Q: What is the target, and where does the binder sit?

A: It is bacterial sarcosine oxidase subunit gamma. The site spans strands and loops rich in proline and arginine. All structures and binding outcomes here are computed predictions rather than measurements.

Q: Here is the target: MARSARARRCACTIWGRASPRASRSCRSSTPRERAFMVEPSEWPAPIEAAGLAVRMEEGMQAATLRYFEPGGAFAAAVREASGAALPQPLEAAQSADGQLTLAWCSPTETLLLTPSAERLAQLEARLASAPDGCLVNLSGGLEVLRVTGERLAELLSCLGGTASVPRPGEARRSRVADVPVLALSVRPGEALLLVDRAYAEHLMGWIRETLLDFEGA

And the starting 67-residue minibinder: HKMTIEELVKQLVKEYAPGELTDEEVEEGYQLFSEAGFNSFYDDPEEAAEAAFEFVKDWAKMKRANQ

The predicted pose of the binder on its target:
Amino acid sequence: MARSARARRCACTIWGRASPRASRSCRSSTPRERAFMVEPSEWPAPIEAAGLAVRMEEGMQAATLRYFEPGGAFAAAVREASGAALPQPLEAAQSADGQLTLAWCSPTETLLLTPSAERLAQLEARLASAPDGCLVNLSGGLEVLRVTGERLAELLSCLGGTASVPRPGEARRSRVADVPVLALSVRPGEALLLVDRAYAEHLMGWIRETLLDFEGA
Amino acid sequence: HKMTIEELVKQLVKEYAPGELTDEEVEEGYQLFSEAGFNSFYDDPEEAAEAAFEFVKDWAKMKRANQ
Repeated sequence: MARSARARRCACTIWGRASPRASRSCRSSTPRERAFMVEPSEWPAPIEAAGLAVRMEEGMQAATLRYFEPGGAFAAAVREASGAALPQPLEAAQSADGQLTLAWCSPTETLLLTPSAERLAQLEARLASAPDGCLVNLSGGLEVLRVTGERLAELLSCLGGTASVPRPGEARRSRVADVPVLALSVRPGEALLLVDRAYAEHLMGWIRETLLDFEGA
Repeated sequence: HKMTIEELVKQLVKEYAPGELTDEEVEEGYQLFSEAGFNSFYDDPEEAAEAAFEFVKDWAKMKRANQ
């Protein structure tokens, strides 16, 4: 019997199987495809306008924690290794040292973000032998947009409706400018939008155009 | 004409997991799937329903483990 597509679905991305509609990329970039990618200065420029700042978080590391039992031995290993508990449904939280952000994705999956490649490598090593779960590195396939400012909720509501606006401590999926994102917040006046790398530049451009409207231009 | 994603999930439960989930577990799990925003990621309601069916089963397992 052919192996269930469900096992492959769980291993794909934090978007589940909806990611393919927003992204047409292969499972990974090939070396030749990378050689055609533009040189290092191709990252979208940060935006500062209308009392808001939007930037792509260069160097942000992303991984997913996958487990069979959310209250089992793997969850305990994560707490010991990271200093943070797996979040409750729809929640996002930071570790006490501020180095790790964890966001609930599903009953069996939690997103992990860190600006530190070293910290991610340490977690990979410590969790490599943990029972009943694993850490899967997603760096290179995702981009993280940081949105800050007092008009954050206004911007996100405009682009994706009220449901796209996370309160501090929340994580949820939505569409922002018709781009699938995981939106999360761990403090007032700030949100992170996780987006497939293929659509990050498009999303930044749409945000830039929208902010011109906010300023009355 | 087409069934809603929730209706498709209930059909999948009856067909592939009869007697394994309570109505409350299915309804709670699907509500959470929707609140988490998963419906917006799928163009194909049948694909969304398959994902939601697995989500609901995982949710029920988690809830039982926390009792």

Each step makes substitutions in the best binder so far, the parent. What does Phe38Glu do in the binder's loop?

A: Computed binding holds level, so the parent stays. Glutamate keeps the contact with target Arg173 and adds a salt bridge to it, while the binder shifts, for no net gain.

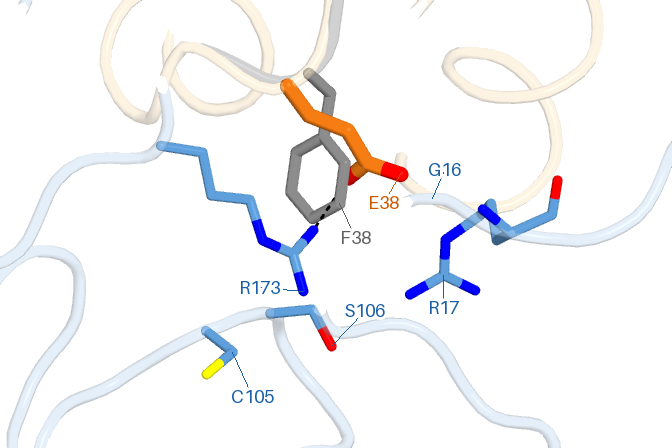
Phe38Glu near target Arg173, with the old side chain gray, the new one orange and target residues blue. In every panel, a dashed line is a polar contact in that particular model; the text follows the consensus of the predictions, so the two can differ.

Q: And Glu50Val with Trp59Tyr, in helix 3?

A: Computed binding goes up, and both carry forward. Position 50 loses a faint contact with target Arg6. Trp59 lay against target Pro89 and Pro107, whereas tyrosine only grazes Pro107. Binder Met62 now reaches Pro107, and binder Glu35 gains a backbone hydrogen bond to target Arg172. These gains may explain it, but neither substitution is isolated.

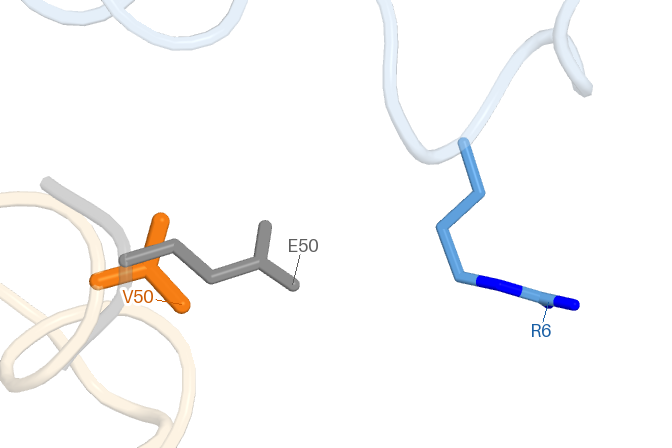
Glu50Val with target Arg6.

Q: What about Phe55Lys, in the same helix?

A: It scores far below the parent and is dropped. Phe55 rests against target Trp104, Ser106 and Pro107; with lysine, the binder cannot be placed reliably. A charge probably suits this largely nonpolar patch poorly.

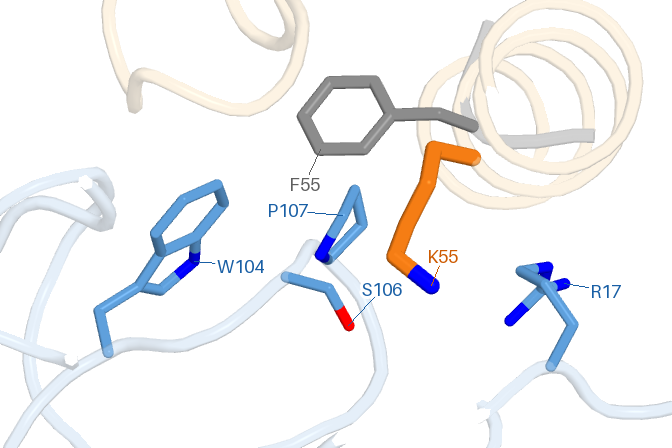
Phe55Lys with target Trp104, Ser106 and Pro107.

Q: Phe38Trp with Asp58Thr?

A: Computed binding goes down sharply, so neither is kept. Tryptophan still meets target Arg173, adding Ile14 and a hydrogen bond to the Cys105 backbone. In helix 3, threonine touches target Pro107 and Thr108 as aspartate did. These contacts don't explain the loss.

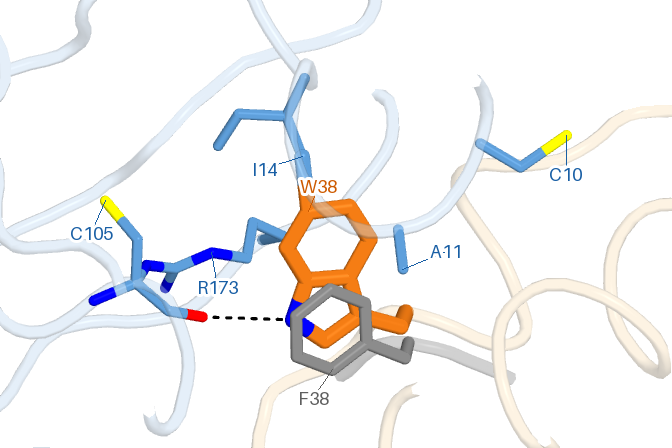
Phe38Trp with target Ile14, Cys105 and Arg173.

Q: How does Ser40Arg fare in the loop?

A: It scores alongside the parent, which stays. Serine skims target Arg175, and the longer arginine adds only glancing contacts with target Ala163 and Ser164.

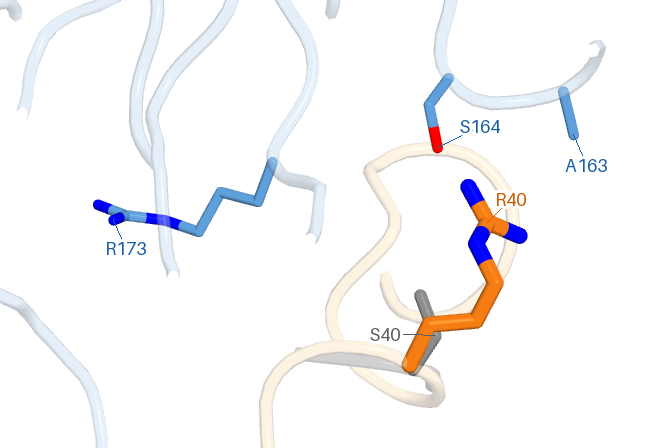
Ser40Arg with target Ala163 and Ser164.

Q: And Phe41Gln, next door?

A: It scores above the parent and replaces it. The ring lay against target Ile14, Arg173 and Pro180. Glutamine keeps Arg173 and hydrogen-bonds to the target's Ser174 backbone, while the backbone bond to Arg175 passes to binder Ser40. Polar pairing with this strand may outweigh the lost packing and binder Glu35's lost bond.

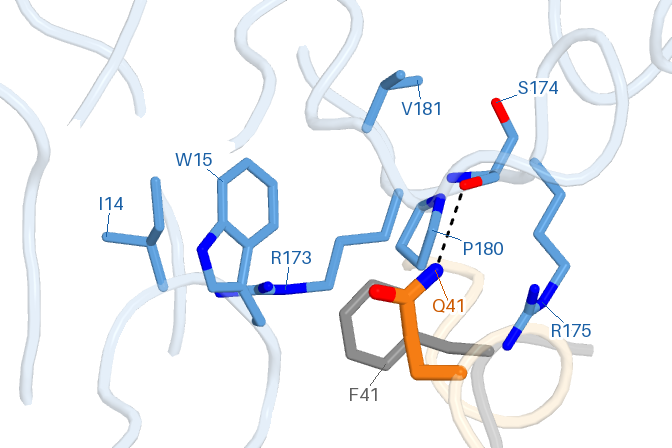
Phe41Gln with target Ile14, Arg173, Ser174 and Pro180.

Q: Glu47Pro with Tyr59Arg, in helix 3?

A: Computed binding goes down steeply, and both are discarded. Glu47 had no stable contact and Tyr59 only brushed target Pro107, yet the variant has no dependable placement. Proline may disturb the helix, or arginine may suit the site poorly.

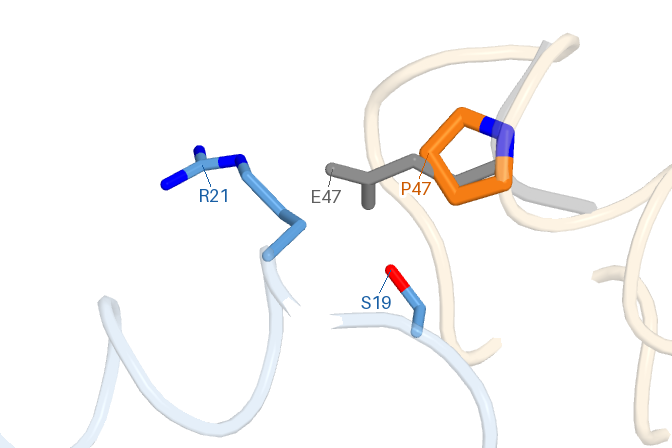
Glu47Pro, overlaid on the parent's pose, with target Ser19 and Arg21.

Q: What does Phe38Ala do?

A: Computed binding is essentially unchanged, and the parent stays. Most contact with target Arg173 goes, but the binder shifts and its Glu35 regains the bond to target Arg172. The ring seems dispensable.

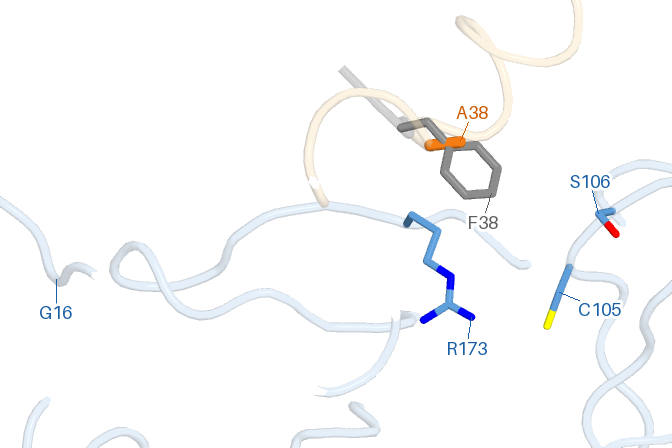
Phe38Ala with target Cys105 and Arg173.

Q: Phe38Gln, Ser40Gly and Gln41Phe together?

A: They score far below the parent and are dropped. In a shifted pose, Gln38 bonds to the target's Cys105 backbone, and Phe41 trades the target Ser174 bond for Pro180 packing and a backbone bond to Arg175. Gly40 loses serine's hold on target Ser174 and Arg175. Glycine may loosen the loop, though its effect isn't separated.

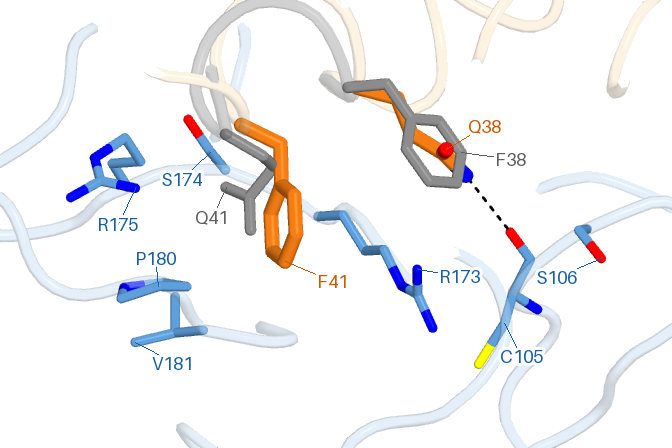
Gln41Phe and Phe38Gln with target Cys105, Arg173 and Pro180.

Q: Asp43Glu with Val50Asp?

A: The pair scores about level and isn't kept. Loop position 43 exchanges a light touch on target Arg175 for a salt bridge with target Arg21. Position 50 makes no lasting contact either way.

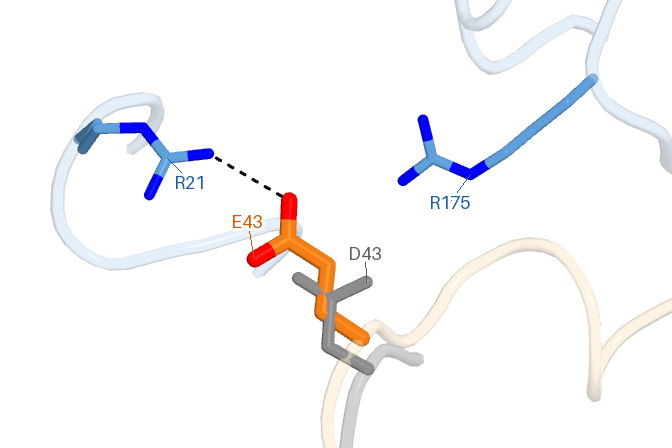
Asp43Glu with target Arg21 and Arg175.

Q: What about Phe55Tyr?

A: Computed binding goes down a long way, so phenylalanine stays. One added hydroxyl leaves no trustworthy pose. The patch at target Trp104, Ser106 and Pro107 may lack room or a partner for a polar group.

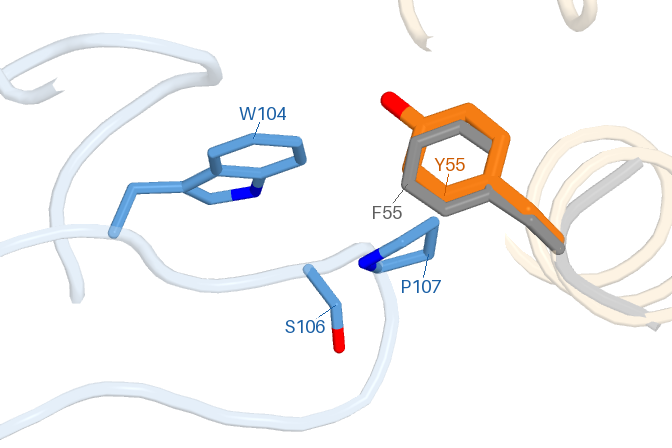
Phe55Tyr, overlaid on the parent's pose, with target Trp104, Ser106 and Pro107.

Q: Glu35Lys, Phe53Tyr and Met62Trp?

A: Computed binding hardly moves, and the parent remains. In helix 2, Lys35 leans on target Leu90 but brings positive charge near Arg172. In helix 3, position 53 stays off the interface, and Trp62 keeps target Pro70 and Pro89 but loses Pro107. Gains and losses may cancel.

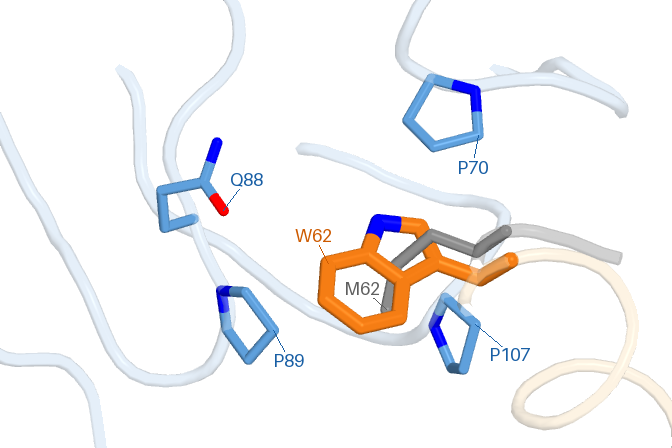
Met62Trp with target Pro70, Pro89 and Pro107.

Q: Lys14Glu, Phe38Ala and Gln41Phe?

A: This scores above the parent, and all three carry forward. The binder shifts, and Ala38 only grazes target Arg173. Phe41 gives up the Ser174 bond but nestles among target Ile14, Trp15, Arg173, Pro180 and Val181. Binder Glu35, Tyr42 and Asp58 gain polar links to target Arg172, Arg173 and Arg9, respectively. Binder position 14, in helix 1, has no steady contact before or after. A small residue at 38 may let the ring settle better, but the credit belongs to the combination.

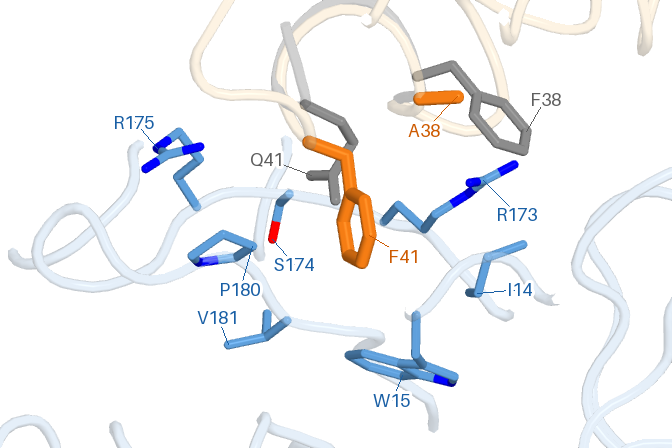
Gln41Phe and Phe38Ala with target Ile14, Trp15, Arg173, Pro180 and Val181.

Q: Glu35Asn, Phe41Tyr and Met62Gln?

A: Computed binding goes down, so none is kept. Tyr41 adds a hydrogen bond to the target backbone at Ile14, as Gln62 does at Phe68 and Pro107. But Tyr41 leaves target Trp15, Asn35 loses the bond to target Arg172, and binder Asp58 loses one to target Thr108. The new bonds apparently don't compensate.

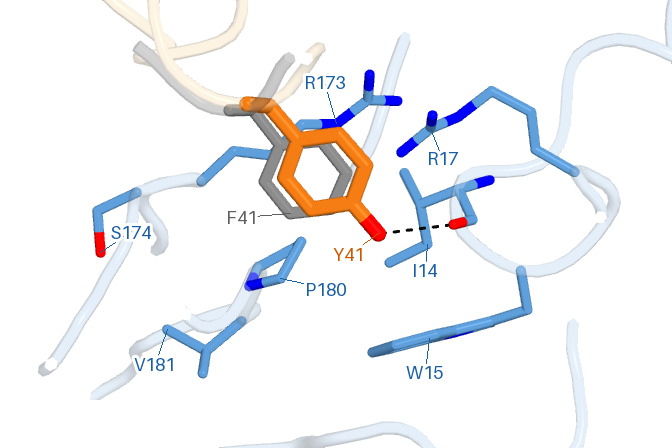
Phe41Tyr with target Ile14, Trp15 and Pro180.

Q: Leu32Met with Ala65Ser?

A: They roughly tie with the parent, which stays. In helix 2, methionine covers target Pro89, Leu90 and Trp104 like the similarly nonpolar leucine. Position 65, in helix 3, remains out of steady contact.

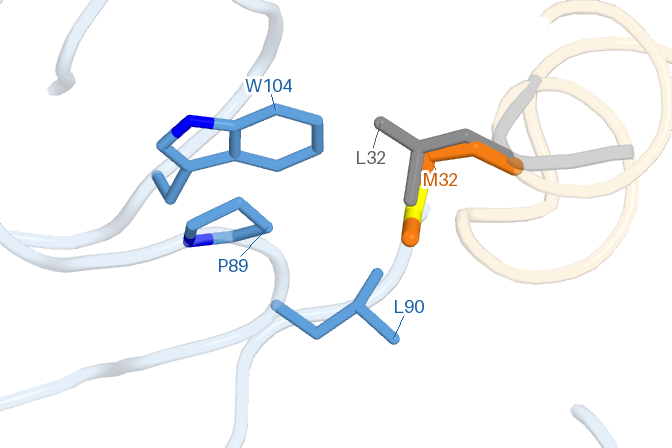
Leu32Met with target Pro89, Leu90 and Trp104.

Q: And Asp43Tyr?

A: Computed binding stays about even, and aspartate is retained. Its salt bridge to target Arg175 gives way to packing against Arg175 and Pro180 and a hydrogen bond to the target's Asp178 backbone, seemingly a fair trade.

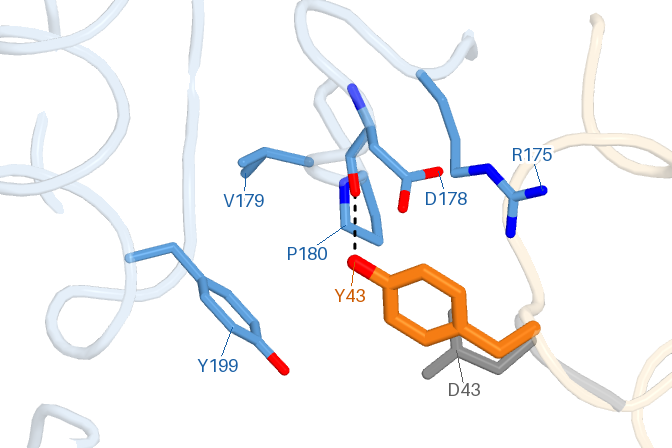
Asp43Tyr with target Arg175, Asp178 and Pro180.

Q: Which design ranks highest overall?

A: The one carrying Lys14Glu, Phe38Ala, Glu50Val and Trp59Tyr, which scores far above the start in predicted binding: HKMTIEELVKQLVEEYAPGELTDEEVEEGYQLFSEAGANSFYDDPEEAAVAAFEFVKDYAKMKRANQ

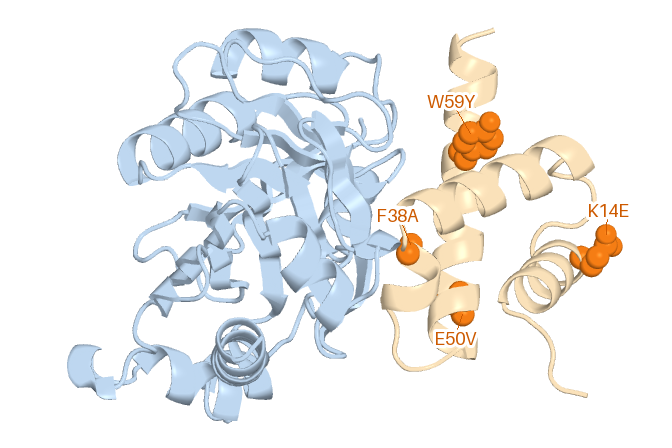
The final complex, with the target pale blue, the binder pale orange and side chains that differ from the start as orange spheres.

Q: So what does this target want from a binder?

A: The predictions favor phenylalanine at binder position 55, against target Trp104 and Pro107, and a nonpolar leucine or methionine at 32. At 41 they favor glutamine alongside Phe38, but phenylalanine in the top design, which has Ala38 and Glu14. Around these, binder Glu35, Ala36 and Ser40 make backbone hydrogen bonds along the target's Arg172 to Arg175 strand, binder Asp43 and Asp58 pair with target arginines, and binder Met62 covers target prolines. Position 43 tolerates other side chains.

The predictions disfavor lysine or even tyrosine at 55. Trp38 with Thr58, Pro47 with Arg59, and the combinations containing Gly40 or Tyr41 also score below their parents, although no single substitution in them can be blamed.